The target, a TIR domain-containing protein from grapevine (Vitis vinifera): MDDQLRRGQEISPALVKAIEESRFSVIVFSKNYASSTWCLEELVKIIDCTMAMGHAALPVFYNMDPSHVRKQTGSFAQAFAKHEEVYKEQMEKVIKWRVALTEAANISGWDSRARHGVTMPRYPWTDGPEYITQCPI

The starting binder, an antibody Fv: VH: QVQLKESGPGLVAPSQSLSITCTVSGFSLLSSTVHWVRQPPGKGLEWLGVIPFSGSTYYNSALMSRLSINRDNSKSQVFLKLNSLQTDDTAIYYCARERLSGPNRIDYWGQGTLVTVSA VL: DIQMTQSPASLSASVGETVTITCRASENVYSNVAWYQHKQGKSPQLLVYNADSLDEGVPSRFSGSGSGTQFSLKINSLQPEDFGSYYCQHSFKLPRTFGGGTKLEIK

Backbone model:
Amino acid sequence: MDDQLRRGQEISPALVKAIEESRFSVIVFSKNYASSTWCLEELVKIIDCTMAMGHAALPVFYNMDPSHVRKQTGSFAQAFAKHEEVYKEQMEKVIKWRVALTEAANISGWDSRARHGVTMPRYPWTDGPEYITQCPI
Amino acid sequence: QVQLKESGPGLVAPSQSLSITCTVSGFSLLSSTVHWVRQPPGKGLEWLGVIPFSGSTYYNSALMSRLSINRDNSKSQVFLKLNSLQTDDTAIYYCARERLSGPNRIDYWGQGTLVTVSA
Amino acid sequence: DIQMTQSPASLSASVGETVTITCRASENVYSNVAWYQHKQGKSPQLLVYNADSLDEGVPSRFSGSGSGTQFSLKINSLQPEDFGSYYCQHSFKLPRTFGGGTKLEIK
Repeated sequence: MDDQLRRGQEISPALVKAIEESRFSVIVFSKNYASSTWCLEELVKIIDCTMAMGHAALPVFYNMDPSHVRKQTGSFAQAFAKHEEVYKEQMEKVIKWRVALTEAANISGWDSRARHGVTMPRYPWTDGPEYITQCPI
Repeated sequence: QVQLKESGPGLVAPSQSLSITCTVSGFSLLSSTVHWVRQPPGKGLEWLGVIPFSGSTYYNSALMSRLSINRDNSKSQVFLKLNSLQTDDTAIYYCARERLSGPNRIDYWGQGTLVTVSA
Repeated sequence: DIQMTQSPASLSASVGETVTITCRASENVYSNVAWYQHKQGKSPQLLVYNADSLDEGVPSRFSGSGSGTQFSLKINSLQPEDFGSYYCQHSFKLPRTFGGGTKLEIK
């Protein structure tokens, strides 16, 4: 079964509301993140909320070089090669996914590989309720 | 050199529709957020709506039944449409860019276009 | 919707004076407030974002402060080019409402 059956899955209105009512969204990037178009659509909505509503986002890079997320290399390169073939008549969708990944990786975050004792950054605008990504590791 | 420029009809009759085109340069609509704001004569600024990089649209609730925002990324254009015009829709209309990264701020504005709704 | 109550509505001051404009949000917006300057016949210009961060190129005589529901814009040692209208805006949620504005006039 290929990505066409997963293509176009929309984030539920309840999930959109949860993101919009938070102040702070936690995103966990792992090796297989970019293979899920639903996870990429969740990310697009999280980044929309940081743009439209001043929400903060905290990316966590789980066993993953942030540059691979920012540049869509490594395992992300393979995922995007497939997306570009599957969605070649809808390339704006793929571009939006790449923009969302790049912007998320540009945010100061927590890299689990980098070092023992890496602490979460303090965000002066992140007091308030949090949203945690529904995407599995 | 980020630039935005509004182009509108100038004078429109009540009950008709208003269409304004915002043409942008120096940045991509796929990596930025565009807002629409208006200022009626003698009054303050009123936020109308926004189209983020994703192309989703969000509107001022007081206007959302009459207002639509669309874009054409290949032409670097954002469109505002306001239906069922009333005379109190007379205003200077602005489009403005918000940076995708960092704390939210609208940093570049078009010069504005005056639209007068008059019988 | 979050209301932004801005005061005063108008203010007269002389060159060299220091003025303060305030803005109150009807609910907690944390630090998600920006300040804009709008002169007649020109486009609005960003001064301050995130409550207290000065935009690039804005003179240091401008400063913002506040969090939660109370916010201020302070202009030290007014210059002739500072006269015009000033607006606060929150960006905490939609709609992104503006304050009613403060018209700063020469005394």

The site lies mainly on two helical stretches of the target, V44 to M53 and E92 to N106, where nonpolar side chains mix with charged ones. Antibody residues carry H: or L: for the heavy or light chain, target residues have no prefix, and numbering is sequential along each chain. All structures and binding outcomes here are computed, not measured.

## Mutant 1: H:S54A, H:S56K, L:R96E

In CDR-H2, H:S54 hydrogen-bonds to D48 and, through its backbone, to K96, while H:S56 grazes D48. L:R96 rests against A52 and bonds to its backbone. For this mutant, binding probably deteriorates sharply from the start.

No reliable pose emerges. Lost hydrogen bonds are a plausible cause, though the three mutations cannot be separated.

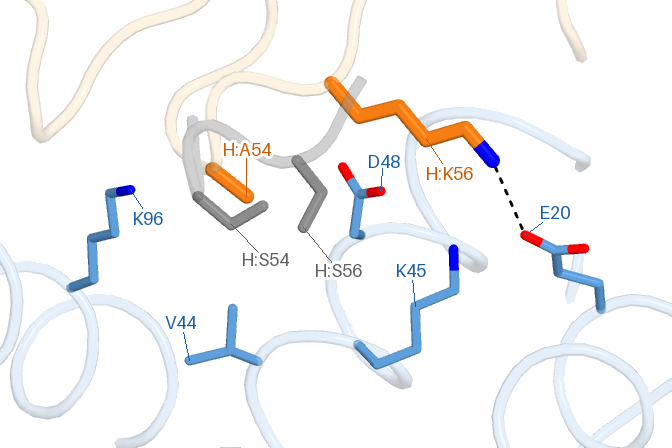
H:S54A and H:S56K near V44, K45, D48 and K96, with old side chains gray, new ones orange and target residues blue. In every panel, a dashed line is a polar contact in that particular model; some don't hold up in repeat predictions, and the text doesn't count them.

## Mutant 2: H:F53V, H:L100K, L:Y30Q

H:F53 spans both helices, touching V44, I47, D48, K96, V99 and A100. H:L100 meets M51 and E103, and L:Y30 meets R23, D127 and G128. Predicted affinity comes out far behind the starting design.

H:V53 has only a backbone hydrogen bond to D48, and L:Q30 has no stable contact. H:K100 gains a salt bridge to E103, but H:R71 now sits near the like-charged K96. The lost packing probably outweighs the new ion pair.

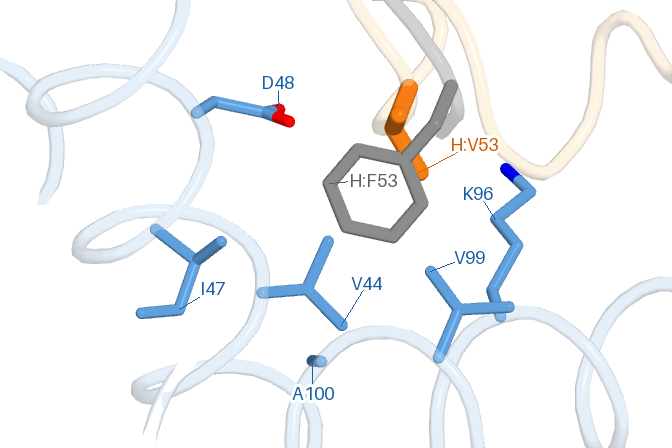
H:F53V among V44, I47, D48, K96, V99 and A100.

## Mutant 3: H:F53V, H:R99I, L:L94V

Valine again replaces the ring spanning the helices. H:R99 only brushes M51, and L:L94 lies against M53. The prediction versus the starting design: much weaker.

L:V94 keeps the M53 contact and H:I99 makes no lasting one, while H:V53 reaches just M51 and V99. As the mutation shared by two large losses, H:F53V is the leading suspect, though it is never tested alone.

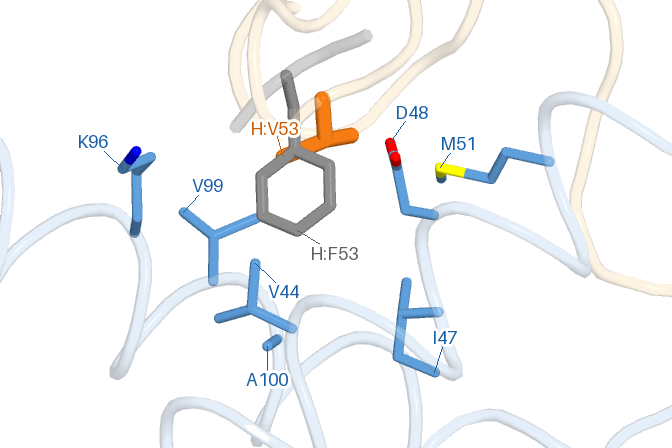
H:F53V with I47, D48, M51, K96 and V99.

## Mutant 4: H:F53L, H:Y58H

Leucine now takes the place of H:F53 between the helices, and histidine replaces H:Y58, which skims E20, K45 and D48. Predicted binding stays about the same, so the starting design is retained.

In a shifted pose, H:L53 touches V44, K96, V99 and A100, and H:H58 meets A52. Leucine is longer than valine and seems able to do much of the ring's job.

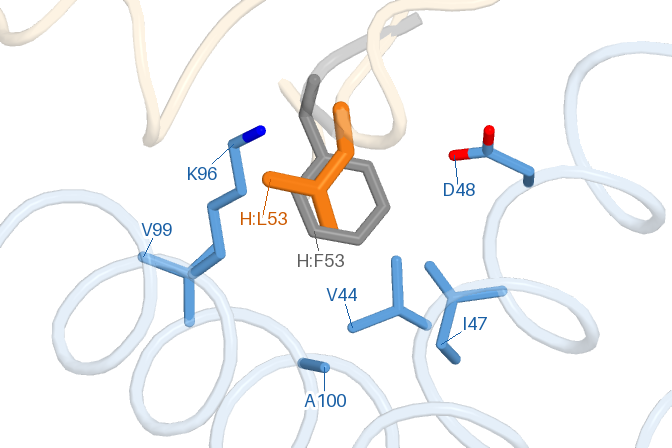
H:F53L beside V44, K96, V99 and A100.

## Mutant 5: H:F53R, H:N104Y

This mutant puts a charge where H:F53 packs across the site, and replaces H:N104, which hydrogen-bonds to the T50 backbone. Its computed affinity comes out roughly even with the start, and neither mutation is kept.

The pose moves, and H:R53 forms salt bridges to D48 and E103 while touching V99. H:Y104 bonds to T50 and lies against T50 and M51. Arginine may compensate for lost packing by linking an acid on each helix.

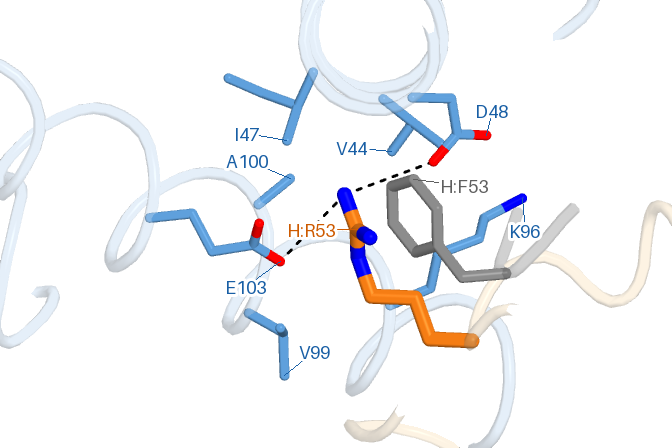
H:F53R with D48, K96, V99 and E103.

## Mutant 6: L:K93W

L:K93, in CDR-L3, makes only glancing contact with M53. Tryptophan versus the starting design: predicted to be about equivalent, so lysine stays.

L:W93 settles against the target's R23 and H55, but the pose shifts and H:F53 loses D48. Gain and loss may cancel.

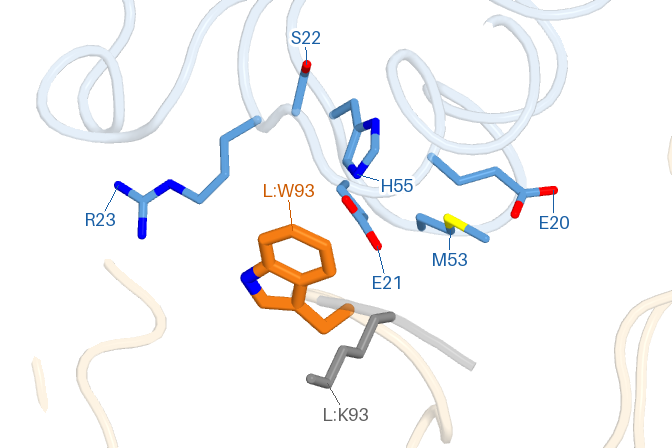
L:K93W near the target's R23, M53 and H55.

## Mutant 7: H:T33N

H:T33, in CDR-H1, lightly touches M51. With asparagine here, predicted binding improves, making this the best design so far.

H:N33 touches M51 just as lightly. The pose adjusts, with L:Y30 trading D127 for P124 and H:F53 leaving D48. The gain belongs to this mutation, but the contacts do not explain it.

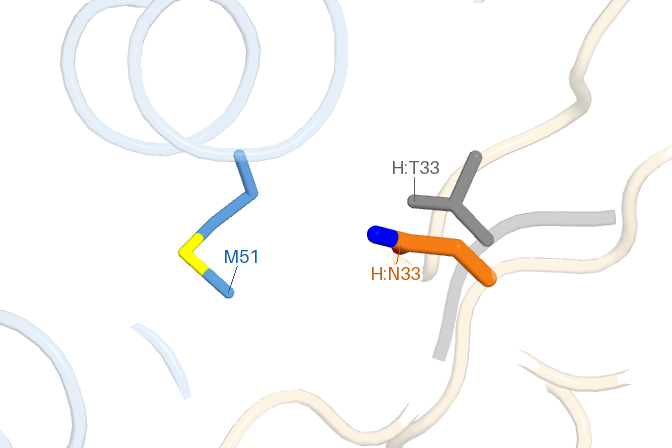
H:T33N next to M51.

## Mutant 8: H:S54I, H:Y58L

With H:T33N in place, H:S54 still hydrogen-bonds to D48 and K96, and H:Y58 lies against A52 and M53. The mutant's modelled affinity falls far behind the best design so far.

There is no trustworthy pose to inspect. Both mutants that remove the H:S54 hydroxyl end this way, suggesting that its bond to D48 matters, although each carries other mutations.

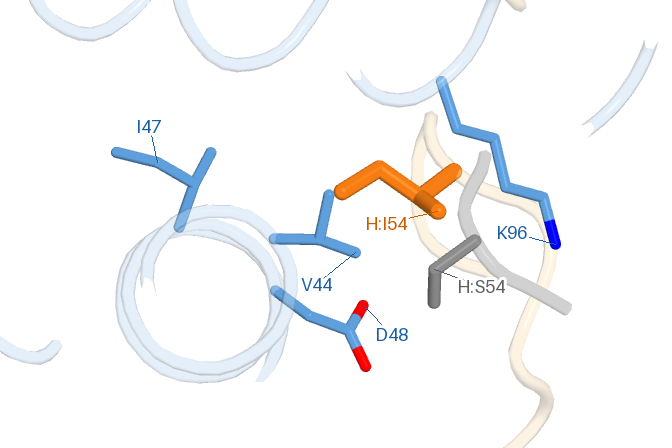
H:S54I with V44, I47, D48 and K96.

## Mutant 9: H:S101G, H:P103Y

In CDR-H3, the backbone of H:S101 hydrogen-bonds to E103, while H:P103 has no consistent partner. The prediction versus the best design so far: stronger. Both mutations join H:T33N.

H:G101 keeps the backbone bond, which needs no side chain, and H:Y103 reaches W110. H:S56 loses a bond to D48, and H:L100 loosens from E103. The new aromatic contact or a more flexible loop could account for the gain.

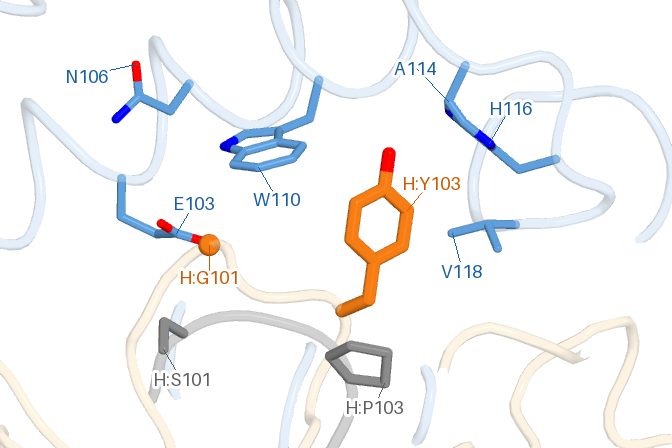
H:S101G and H:P103Y near E103, N106 and W110.

## Mutant 10: H:L100V, L:Y30F, L:N32L

H:L100 now just grazes V99 and E103, L:Y30 rests on Y123 and P124, and L:N32 has no stable contact. Binding is expected to remain much the same, and the mutations are left behind.

H:V100 fits more closely against V99 and E103, L:F30 retains P124 alone, and L:L32 brushes R122. These look like small, offsetting trades.

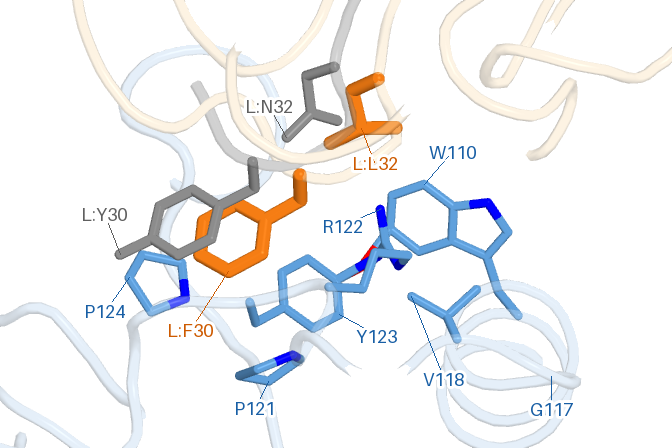
L:Y30F and L:N32L beside R122, Y123 and P124.

## Mutant 11: H:N33L

H:N33, in faint contact with M51, gives way to a nonpolar residue of similar size. Predicted affinity comes out behind the best design so far, so asparagine remains.

H:L33 packs against M51 and A52, but the pose changes: H:P52 and H:Y58 lose M51, even as H:L100 gains it. Leucine may win its contacts at the expense of the surrounding fit.

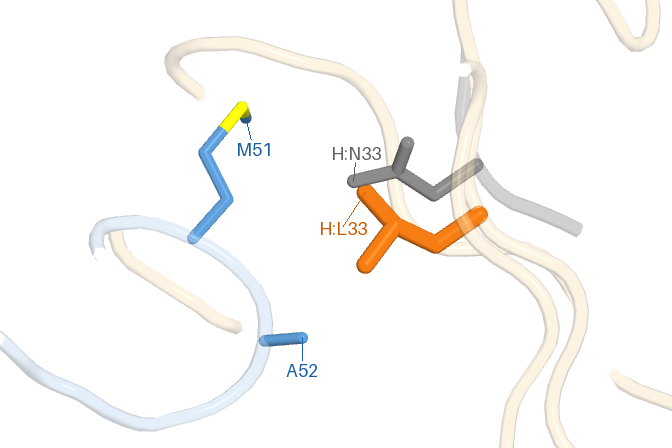
H:N33L with M51 and A52.

## Mutant 12: H:P52L, L:D55E, L:L94T

H:P52 sits against M51, and L:D55 has no regular contact. L:L94 touches M51 and A52 and shares a backbone-to-backbone hydrogen bond with A52. Against the best design so far, the computed verdict is stronger binding, and all three mutations carry forward.

H:L52 covers both D48 and M51. L:T94 keeps the backbone bond and adds a second to the A52 backbone, using a hydroxyl that leucine lacks. In the shifted pose, H:S56 regains D48 and H:F53 trades V44 for M51. L:E55 remains unengaged, so the other two mutations are likelier contributors.

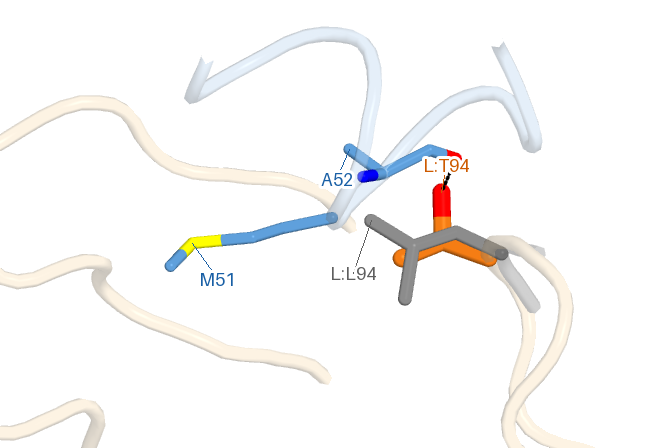
L:L94T alongside M51 and A52.

## Mutant 13: L:S53G

L:S53, in CDR-L2, makes no persistent contact with the target. With glycine, predicted binding is essentially unchanged, and serine stays.

L:G53 makes none either. L:Y30 and L:N32 pick up R122, with no evident benefit.

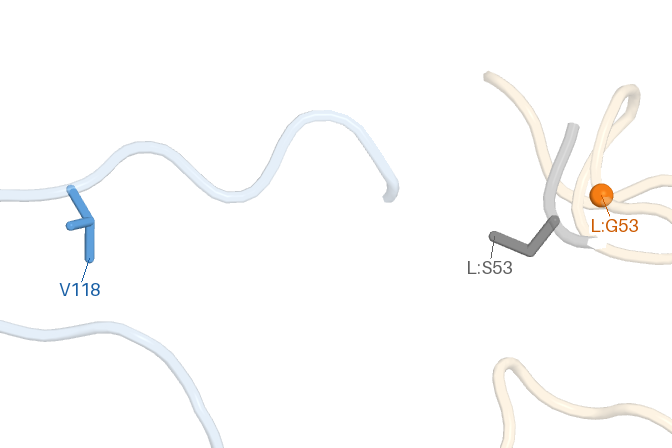
L:S53G shown with V118.

## Mutant 14: H:G101W

H:G101 hydrogen-bonds through its backbone to E103 and N106. The tryptophan mutant's expected affinity comes out about level with the best design so far, so glycine is retained.

The pose shifts, and H:W101 lies against V99 and T102, keeping the E103 bond but not the one to N106. Serine, glycine and tryptophan all bond to E103, so the backbone may matter more here than side-chain size.

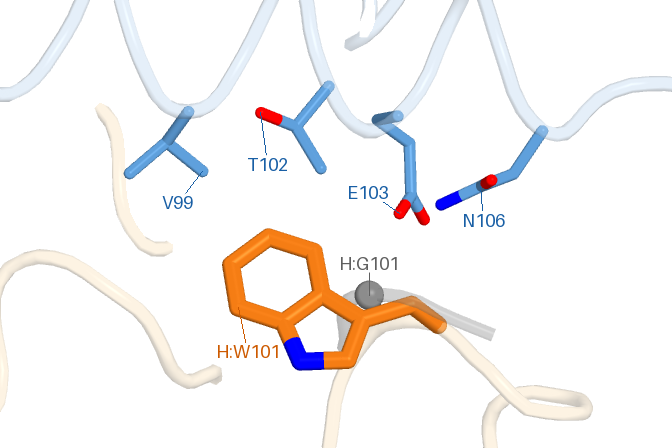
H:G101W among V99, T102, E103 and N106.

## Mutant 15: L:Y30L, L:F92L

L:Y30 now only skims Y123, while L:F92 rests on G54 and shares a backbone hydrogen bond with it. The two leucines versus the best design so far: about equivalent in predicted binding, and not adopted.

L:L30 meets P124 and L:L92 meets W125, which may make up for the contacts given up.

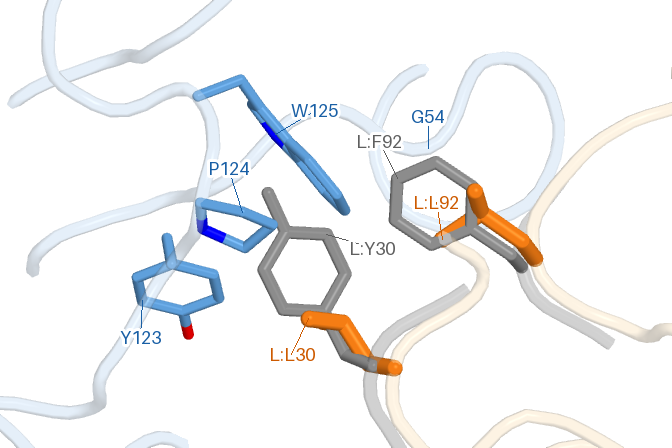
L:Y30L and L:F92L near G54, Y123, P124 and W125.

## What the target wants

The best design overall: VH: QVQLKESGPGLVAPSQSLSITCTVSGFSLLSSNVHWVRQPPGKGLEWLGVILFSGSTYYNSALMSRLSINRDNSKSQVFLKLNSLQTDDTAIYYCARERLGGYNRIDYWGQGTLVTVSA VL: DIQMTQSPASLSASVGETVTITCRASENVYSNVAWYQHKQGKSPQLLVYNADSLEEGVPSRFSGSGSGTQFSLKINSLQPEDFGSYYCQHSFKTPRTFGGGTKLEIK

It carries H:T33N, H:P52L, H:S101G, H:P103Y, L:D55E and L:L94T. Its interface is modelled with confidence, and it is predicted to bind far better than the start.

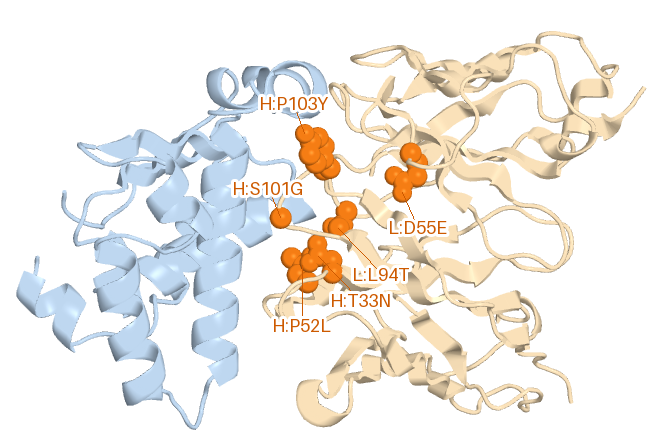
The final complex, with the target pale blue, the binder pale orange and side chains that differ from the start as orange spheres.

The predictions favor a CDR-H2 that spans the two helices. H:F53 does so by contacting I47, M51, K96, V99 and A100, and leucine or arginine appears tolerable there. Around it, the favored arrangement has small hydroxyl side chains at H:54 and H:56 to bond with D48, and leucine at H:52 against M51.

Hydrogen bonds support this core: H:N73 to E92, H:N104 to E103, and the H:G101 backbone to E103 and N106. In CDR-L3, L:F92, L:T94 and L:R96 bond to the target backbone at G54, A52 and M51. H:Y103 arrives in a favorable pair, though its W110 contact is not among those of the final interface. At H:33, asparagine is preferred to threonine and leucine.

The predictions argue against valine at H:53 and against removing the H:S54 hydroxyl, with the caveat that both lessons come from combined mutations. Reversing the charge of L:R96 is suspect on thinner evidence. Extra light-chain contacts around R23 or R122 to W125 bring no predicted gain.